The target is ferrous iron transport protein A from Bacillota.

Target sequence (residues cited without a prefix): MTLNELSPGERGLIIRVGGQGPLRLRLLDMGLISKTAFTMVKRAPLGDPIVLTLRGYTLTIREEDAMQIEVIKQ

Starting antibody Fv (heavy chain H:, light chain L:, each numbered sequentially): VH: QVQLVQSGAEVKKPGSSVKVSCKASGYTFTDYTINWVRQAPGQGLEWMGRIHPSVDFSDYNGKFKGRVTITADKSTSTAYMELSSLRSEDTAVYYCARMEPPYLALAYWGQGTLVTVSS VL: DIVMTQTPLSLPVTPGEPASISCRSSKSLLYYYGKDLLYWYLQKPGQSPQLLIYQASNRASGVPDRFSGSGSGTDFTLKISRVEAEDVGVYYCAQNLDDPYTFGGGTKVEIK

Predicted starting complex, target first:
């Protein structure tokens, strides 16, 4: 499943970051790397952006970017 | 106590290659992107590319068009930047720097490596 | 490539007085909702660059509160409320919104 499919309060583990070129590297720069645990916190009323916590910090990403991130729900 | 320690200064002839090392300590090497930035004498800063060691994936500024190769050795916590087909305009100080999530900022810099290209 | 334009190129200052540096980008640096991917670095003489301001207005750890960043979109400003002798060096703005990451041409701050 992809990260955008999680609901508020759910936890997951990142399997891989998809996408190509600069987008993929940007997501990796944010710390969205394999075997990273995260918690989905909330999303804006229109579904974008998505707020999550990982590695001791809070991160906000766009839904289309979250669709590129393969996860396992925990 | 994050440290990035670079290899020493080099003098090279045009047409040759240079490989600069950047040894990381004080953190988990595979968790962060290493970026390379150069500075010609009296000039500004120019981003060359980056590598994320955990996935061994790199990307480059197209200005260098296949002349730059960035690699990482996880066993020694060391990143490398190799620049080939050297020209006199490649004379610069070359820096490695660690990307700091979530800020997307270059927060920790190596001491720099002067590469001089002269005929 | 996003072009970053800094003014002035040289800024002689008297210690204790304010200083202001402008940075303009050729494209909006707004990533999302109030997050501009605009950064300020200081390179003191003989040193590597150091991060001062991230995401337009946030001070990096250990940066004195006399430094402040402001602006959004394409127009950004770094202000030093009271310049100290240790503040001399070259200030660079930078963007990390799009590849390649690009820097402004620099502003040399020096004591007159």
């Amino acid at each position: 499943m992809t990260l955008n499919e999680l609901s508020p309060g759910e936890r997951g583990l990142i399997i891989r970051v998809g996408g190509q070129g600069p987008l993929r590297l940007r997501l990796l720069d944010m710390g969205l790397i394999s075997k990273t645990a995260f918690t989905m916190v909330k999303r804006a009323p229109l579904g974008d952006p998505i707020v999550l916590t990982l590695r001791g910090y809070t991160l906000t990403i766009r839904e289309e970017d979250a669709m590129q991130i393969e996860v396992i729900k925990q | 106590q994050v440290q990035l320690v670079q290899s020493g200064a080099e003098v090279k002839k045009p047409g040759s290659s240079v490989k600069v090392s950047c040894k990381a300590s004080g953190y988990t090497f595979t968790d962060y992107t290493i970026n390379w930035v150069r500075q010609a004498p009296g000039q500004g800063l120019e981003w060359m590319g980056r590598i994320h060691p955990s996935v061994d994936f790199s990307d480059y500024n197209g200005k260098f068009k296949g002349r730059v190769t960035i690699t990482a050795d996880k066993s020694t916590s060391t990143a490398y930047m190799e620049l080939s087909s050297l020209r006199s305009e490649d004379t610069a100080v070359y820096y490695c720097a660690r990307m700091e999530p979530p800020y997307l900022a270059l927060a920790y810099w190596g001491q720099g490596t002067l590469v001089t290209v002269s005929s | 490539d996003i072009v970053m334009t800094q003014t002035p190129l040289s800024l002689p200052v008297t210690p204790g007085e304010p200083a202001s540096i402008s940075c303009r980008s050729s494209k909006s640096l707004l990533y999302y909702y109030g997050k501009d991917l605009l950064y300020w670095y200081l390179q003191k003489p003989g040193q590597s660059p150091q991060l001062l301001i991230y995401q337009a207005s946030n001070r990096a750890s250990g940066v004195p509160d006399r430094f402040s960043g402001s602006g959004s979109g394409t127009d950004f400003t770094l202000k030093i409320s009271r310049v100290e002798a240790e503040d001399v060096g070259v200030y660079y703005c930078a963007q990390n919104l799009d590849d390649p990451y690009t820097f402004g041409g620099g502003t040399k701050v020096e004591i007159k």

All structures and binding outcomes here are computed predictions rather than measurements.

Problem: H:F57->I replaces a CDR-H2 ring resting against target L25, and H:Y103->D changes a CDR-H3 residue with no steady target contact. How does this mutant compare with the starting design?

Solution: Predicted binding is improved, and the mutant becomes the baseline. H:I57 only grazes R24 and L25, and H:D103 makes no lasting contact. Elsewhere, H:L104 meets R26, while L:Y33 hydrogen-bonds to D48 and lies against P49. The H:D31 salt bridge to R55, H:T33 packing against D29 and the L:Y31 hydrogen bond to D65 are lost. The gains may outweigh the losses, but neither substitution can be credited alone.

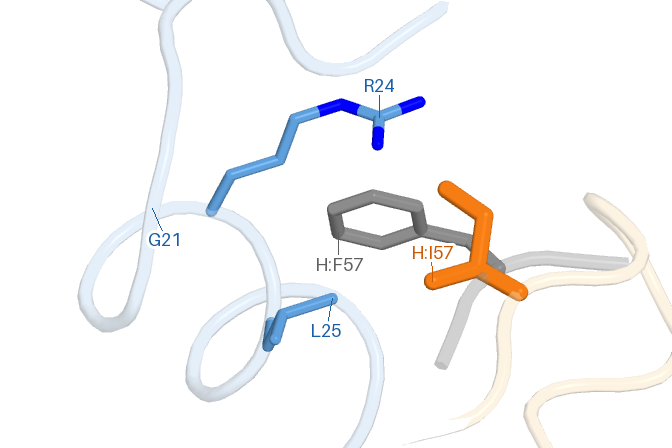
H:F57->I, with the old side chain gray, the new one orange, and target G21, R24 and L25 blue. Only one of the repeated predictions is pictured each time, with dashes for its possible hydrogen bonds; only those that persist from model to model count as bonds in the text.

Problem: H:M99 in CDR-H3 packs against D29. What does H:M99->L do?

Solution: Predicted affinity increases, so the substitution joins the baseline. Leucine touches the same aspartate, and the contacts do not explain the gain. Perhaps a less flexible hydrophobic side chain fills this space at a lower entropic cost.

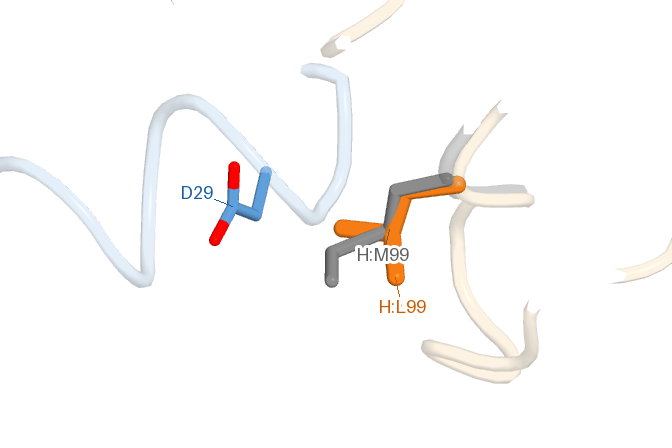
H:M99->L beside target D29.

Problem: In the baseline, H:H52 of CDR-H2 lies against L25 and hydrogen-bonds to D29. What follows from H:H52->Q?

Solution: The mutant ranks far worse, and histidine stays. No reliable binding pose emerges. Glutamine can also donate hydrogen bonds, so the compact shape of the histidine ring may matter as well as its polarity.

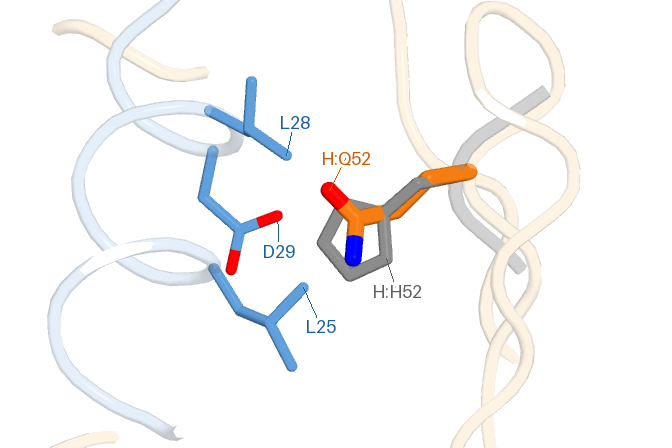
H:H52->Q overlaid on the baseline pose, with target L25, L28 and D29.

Problem: H:H52->Q is paired with L:N96->I in CDR-L3. The histidine contacts L25 and D29, and the asparagine has a backbone hydrogen bond with R26. How does the pair fare?

Solution: Predicted binding is much weaker, and the pair is dropped. H:Q52 sits against I33, and L:I96 has no stable contact. H:T33, H:R50 and L:Y31 gain packing, but H:P101 loses G31, H:L104 loses R26, and L:Y32 loses its hydrogen bond to R62. Given the previous mutant, the glutamine could account for the decline.

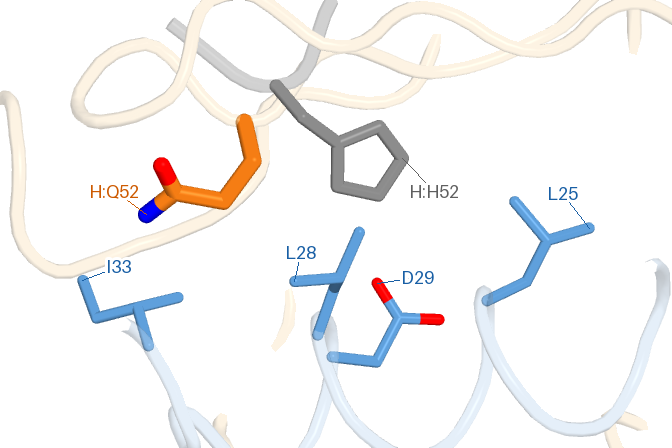
H:H52->Q among target L25, L28, D29 and I33.

Problem: H:P101 in CDR-H3 nestles against M30, G31 and Y57. What is the effect of H:P101->K?

Solution: It is predicted to destabilize the complex greatly, so proline remains. The antibody cannot be placed with confidence. A long, charged side chain probably suits this largely nonpolar patch poorly, and the loop may need proline's rigidity.

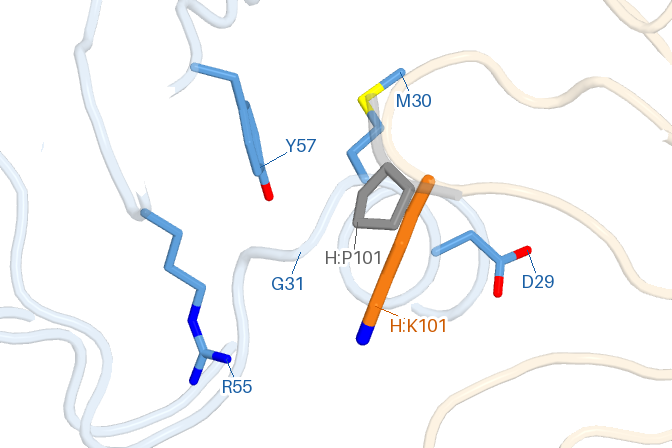
H:P101->K with target D29, M30, G31, R55 and Y57.

Problem: H:H52->F puts a different aromatic ring at the position touching L25 and D29. How does it rank?

Solution: It ranks far worse, gives no dependable pose and is discarded. A ring alone seems insufficient, possibly because phenylalanine is larger and offers no polar group to the nearby aspartate.

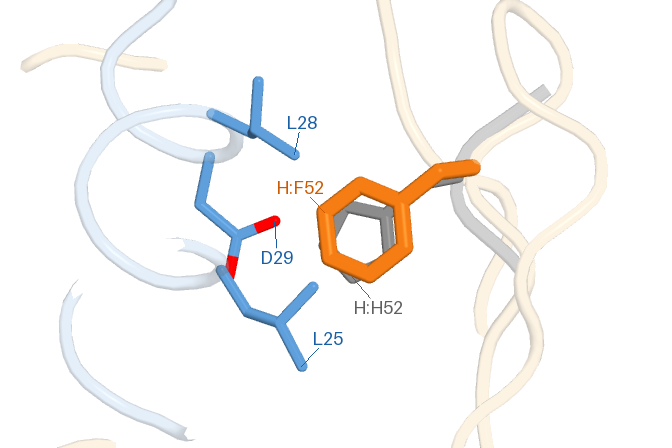
H:H52->F laid onto the baseline pose near target L25, L28 and D29.

Problem: H:H52->Q, at the L25 and D29 contact, now comes with H:S58->A, at a CDR-H2 position without steady target contact. What happens?

Solution: Predicted affinity decreases sharply, and the baseline stands. The pose is too uncertain to read contacts from. The result resembles that of glutamine alone, with no sign that alanine compensates.

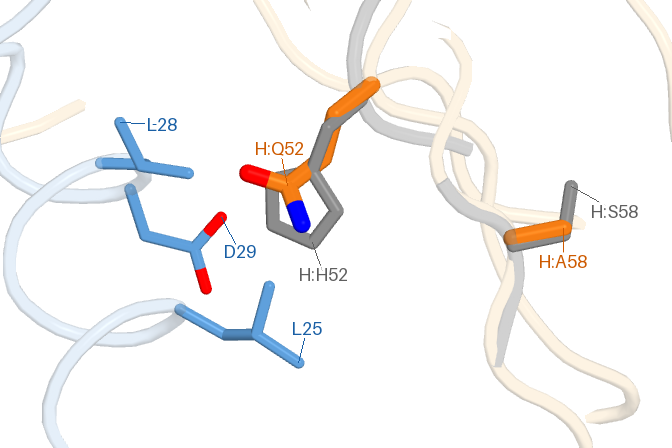
H:H52->Q and H:S58->A superimposed on the baseline pose, with target L25, L28 and D29.

Problem: L:Y32 in CDR-L1 leans on R62 and hydrogen-bonds to it. What if L:Y32->W accompanies H:H52->Q at the L25 and D29 contact?

Solution: Predicted binding is greatly reduced, and neither is kept. L:W32 lies against R62 and D65 without the hydrogen bond, and H:Q52 touches I33. D29 gains a salt bridge from H:R50 and a hydrogen bond from L:Y101, while H:P101 loses G31. The glutamine is a likely cause, leaving tryptophan's own effect unknown.

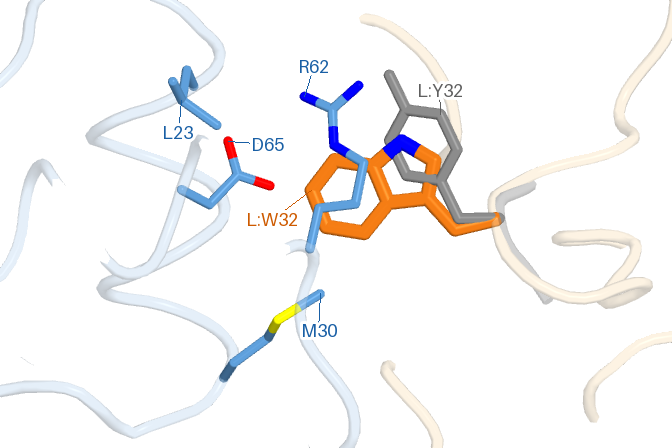
L:Y32->W with target L23, M30, R62 and D65.

Problem: H:P101->D places a short acidic side chain where proline meets M30, G31 and Y57. How does predicted binding respond?

Solution: It becomes far weaker, with no trustworthy pose, and proline is retained. Both charges fare badly here, which suggests a need for nonpolar packing or a constrained backbone.

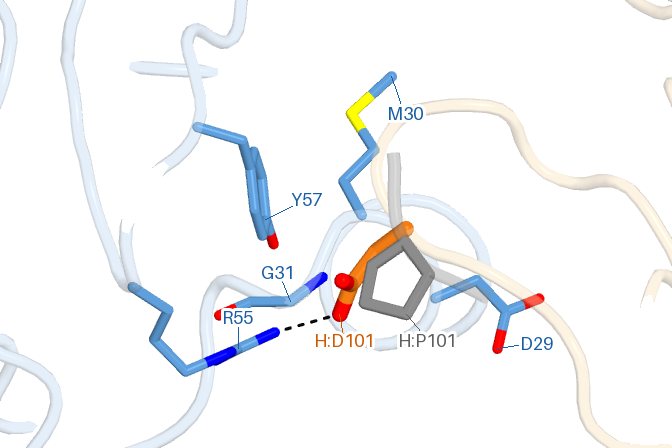
H:P101->D with target D29, M30, G31, R55 and Y57.

Problem: H:T30 in CDR-H1 just brushes I33, while H:H52 engages L25 and D29. What comes of H:T30->D together with H:H52->Q?

Solution: The pair ranks far worse and is set aside. No binding mode is confidently predicted. Histidine loss is again a sufficient explanation, so little can be learned about the aspartate.

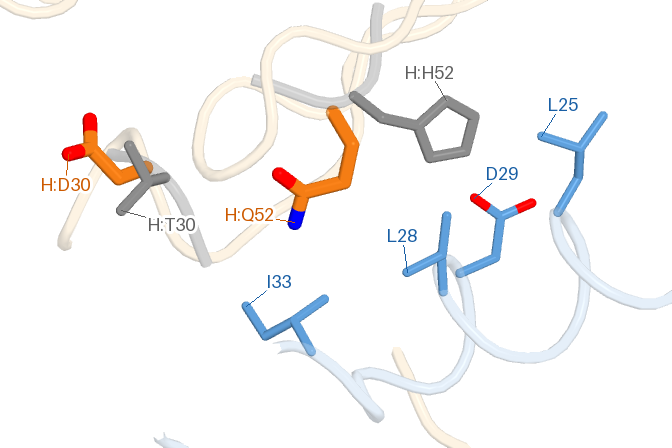
H:H52->Q and H:T30->D with target L25, L28, D29 and I33.

Problem: H:H52->W enlarges the ring beside L25 and D29, and L:Y32->L makes a partner of R62 aliphatic. What is the result?

Solution: Together they are predicted to destabilize the complex severely, and the baseline holds. The pose is unresolved. Tryptophan may crowd its site, and leucine's side chain cannot hydrogen-bond to R62, but their effects cannot be separated.

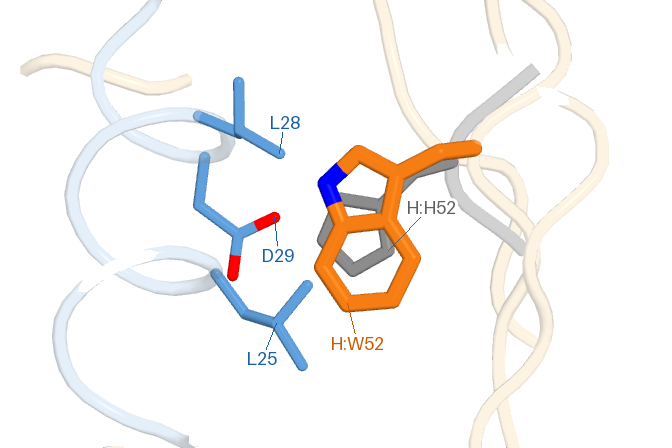
H:H52->W overlaid on the baseline pose beside target L25, L28 and D29.

Problem: L:Y33 in CDR-L1 packs against P49, T60, I61 and R62, and hydrogen-bonds to D48 and the R62 backbone. How does L:Y33->P fare alongside H:H52->D at the L25 and D29 contact?

Solution: Predicted affinity decreases steeply, no credible pose is found, and both are rejected. H:D52 may repel D29, while proline lacks tyrosine's reach and hydroxyl group. Either could be responsible.

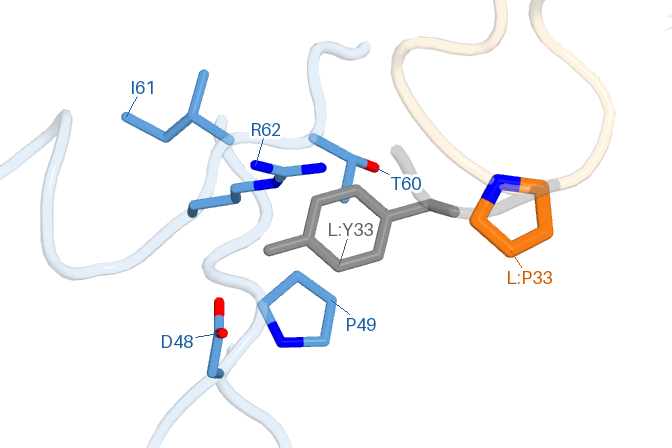
L:Y33->P among target D48, P49, T60, I61 and R62.

Problem: H:L104 in CDR-H3 rests on the helical residues R26, D29 and M30. What does H:L104->P do?

Solution: Predicted binding is much reduced, so leucine stays. The complex has no reliable arrangement. Proline probably covers less of the helix and may bend the loop.

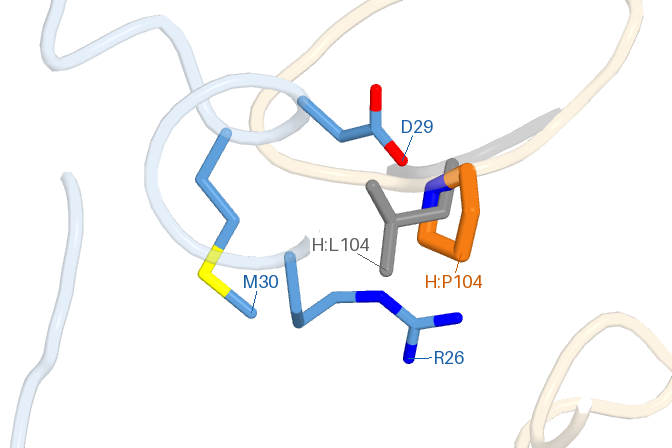
H:L104->P laid onto the baseline pose, with target R26, D29 and M30.

Problem: H:T30 lightly touches I33, and L:L97 in CDR-L3 grazes R26. How does a mutant with H:T30->S and L:L97->Y compare?

Solution: It ranks far worse and is not carried forward. H:S30 still skims I33, L:Y97 has a backbone hydrogen bond with R26, and L:Y31 gains packing against R26. L:Y32 loses its hydrogen bond to R62, which may contribute, though the contacts hardly explain so large a drop.

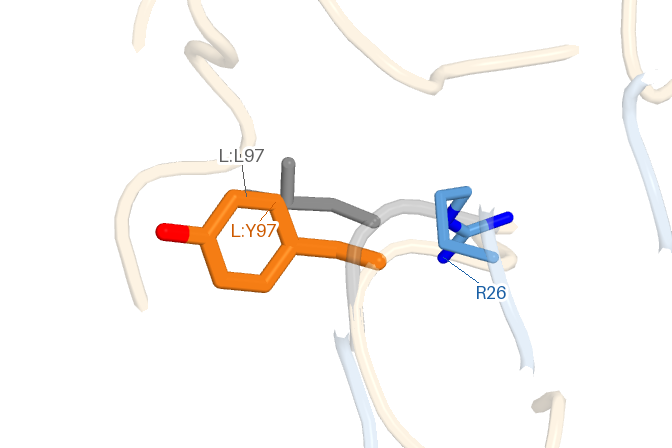
L:L97->Y beside target R26.

Problem: In CDR-L3, L:N96 has a backbone hydrogen bond with R26, and L:D99 has no persistent target contact. What happens with L:N96->I and L:D99->S?

Solution: Predicted binding is stronger, and both enter the baseline. L:I96 keeps the backbone bond, and L:S99 remains without a steady partner. H:R50 gains packing against L25 and a salt bridge to D29, H:H52 meets L28, and H:P101 loses G31. The benefit may be indirect, through a reseating of the heavy chain, and cannot be assigned to either substitution.

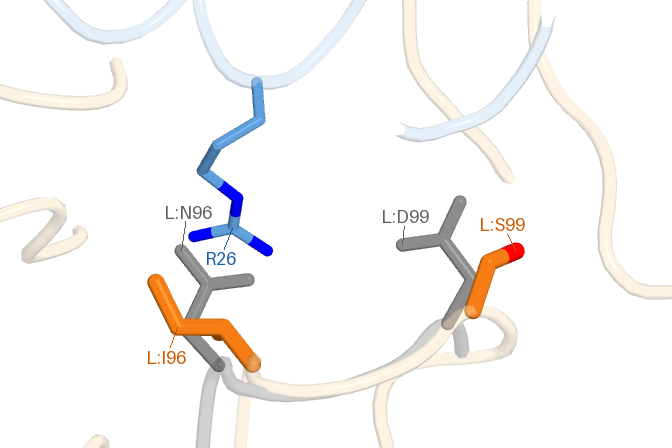
L:N96->I and L:D99->S with target R26.

The best design carries H:F57->I, H:M99->L, H:Y103->D, L:N96->I and L:D99->S. It ranks far better than the start, and its interface is predicted with moderate confidence.

Final sequence: VH: QVQLVQSGAEVKKPGSSVKVSCKASGYTFTDYTINWVRQAPGQGLEWMGRIHPSVDISDYNGKFKGRVTITADKSTSTAYMELSSLRSEDTAVYYCARLEPPDLALAYWGQGTLVTVSS VL: DIVMTQTPLSLPVTPGEPASISCRSSKSLLYYYGKDLLYWYLQKPGQSPQLLIYQASNRASGVPDRFSGSGSGTDFTLKISRVEAEDVGVYYCAQILDSPYTFGGGTKVEIK

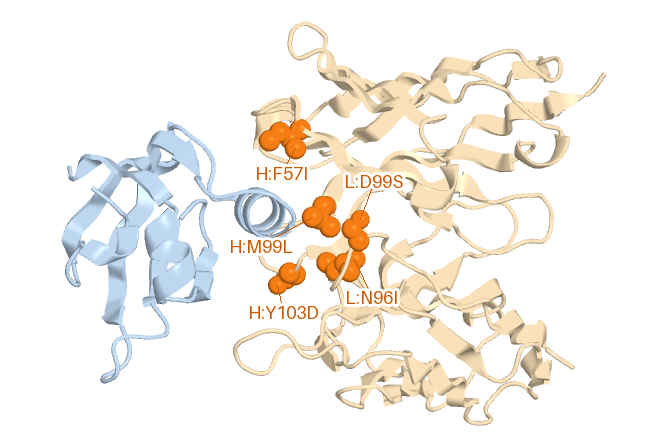
The final complex, with the target pale blue, the binder pale orange and side chains that differ from the start as orange spheres.

The predictions favor a binder that covers the target helix from L25 to M30 with hydrophobic side chains while giving D29 polar partners. In the final model, H:I57, H:L99 and H:L104 supply packing, H:T33 hydrogen-bonds to D29, and H:R50 offers it a positive charge. L:I96 holds R26 through a backbone hydrogen bond.

Histidine is preferred at H:52, probably for its combination of size, flatness and polarity. Its hydrogen bond to D29 is unlikely to be the whole reason, since in the final model it rests against L28 and I33 instead. Proline suits H:101, against M30 and Y57, and the acidic H:D31 again pairs with R55. On the light chain, L:Y32 and L:Y33 provide aromatic packing and hydrogen bonds around D48 and R62, although neither was substituted alone.

The predictions disfavor replacing H:H52, putting a charge at H:101, placing proline at H:104, and combining H:T30->S with L:L97->Y. They favor keeping the central side chains while making a conservative hydrophobic swap at H:99 and adjusting selected positions around the rim.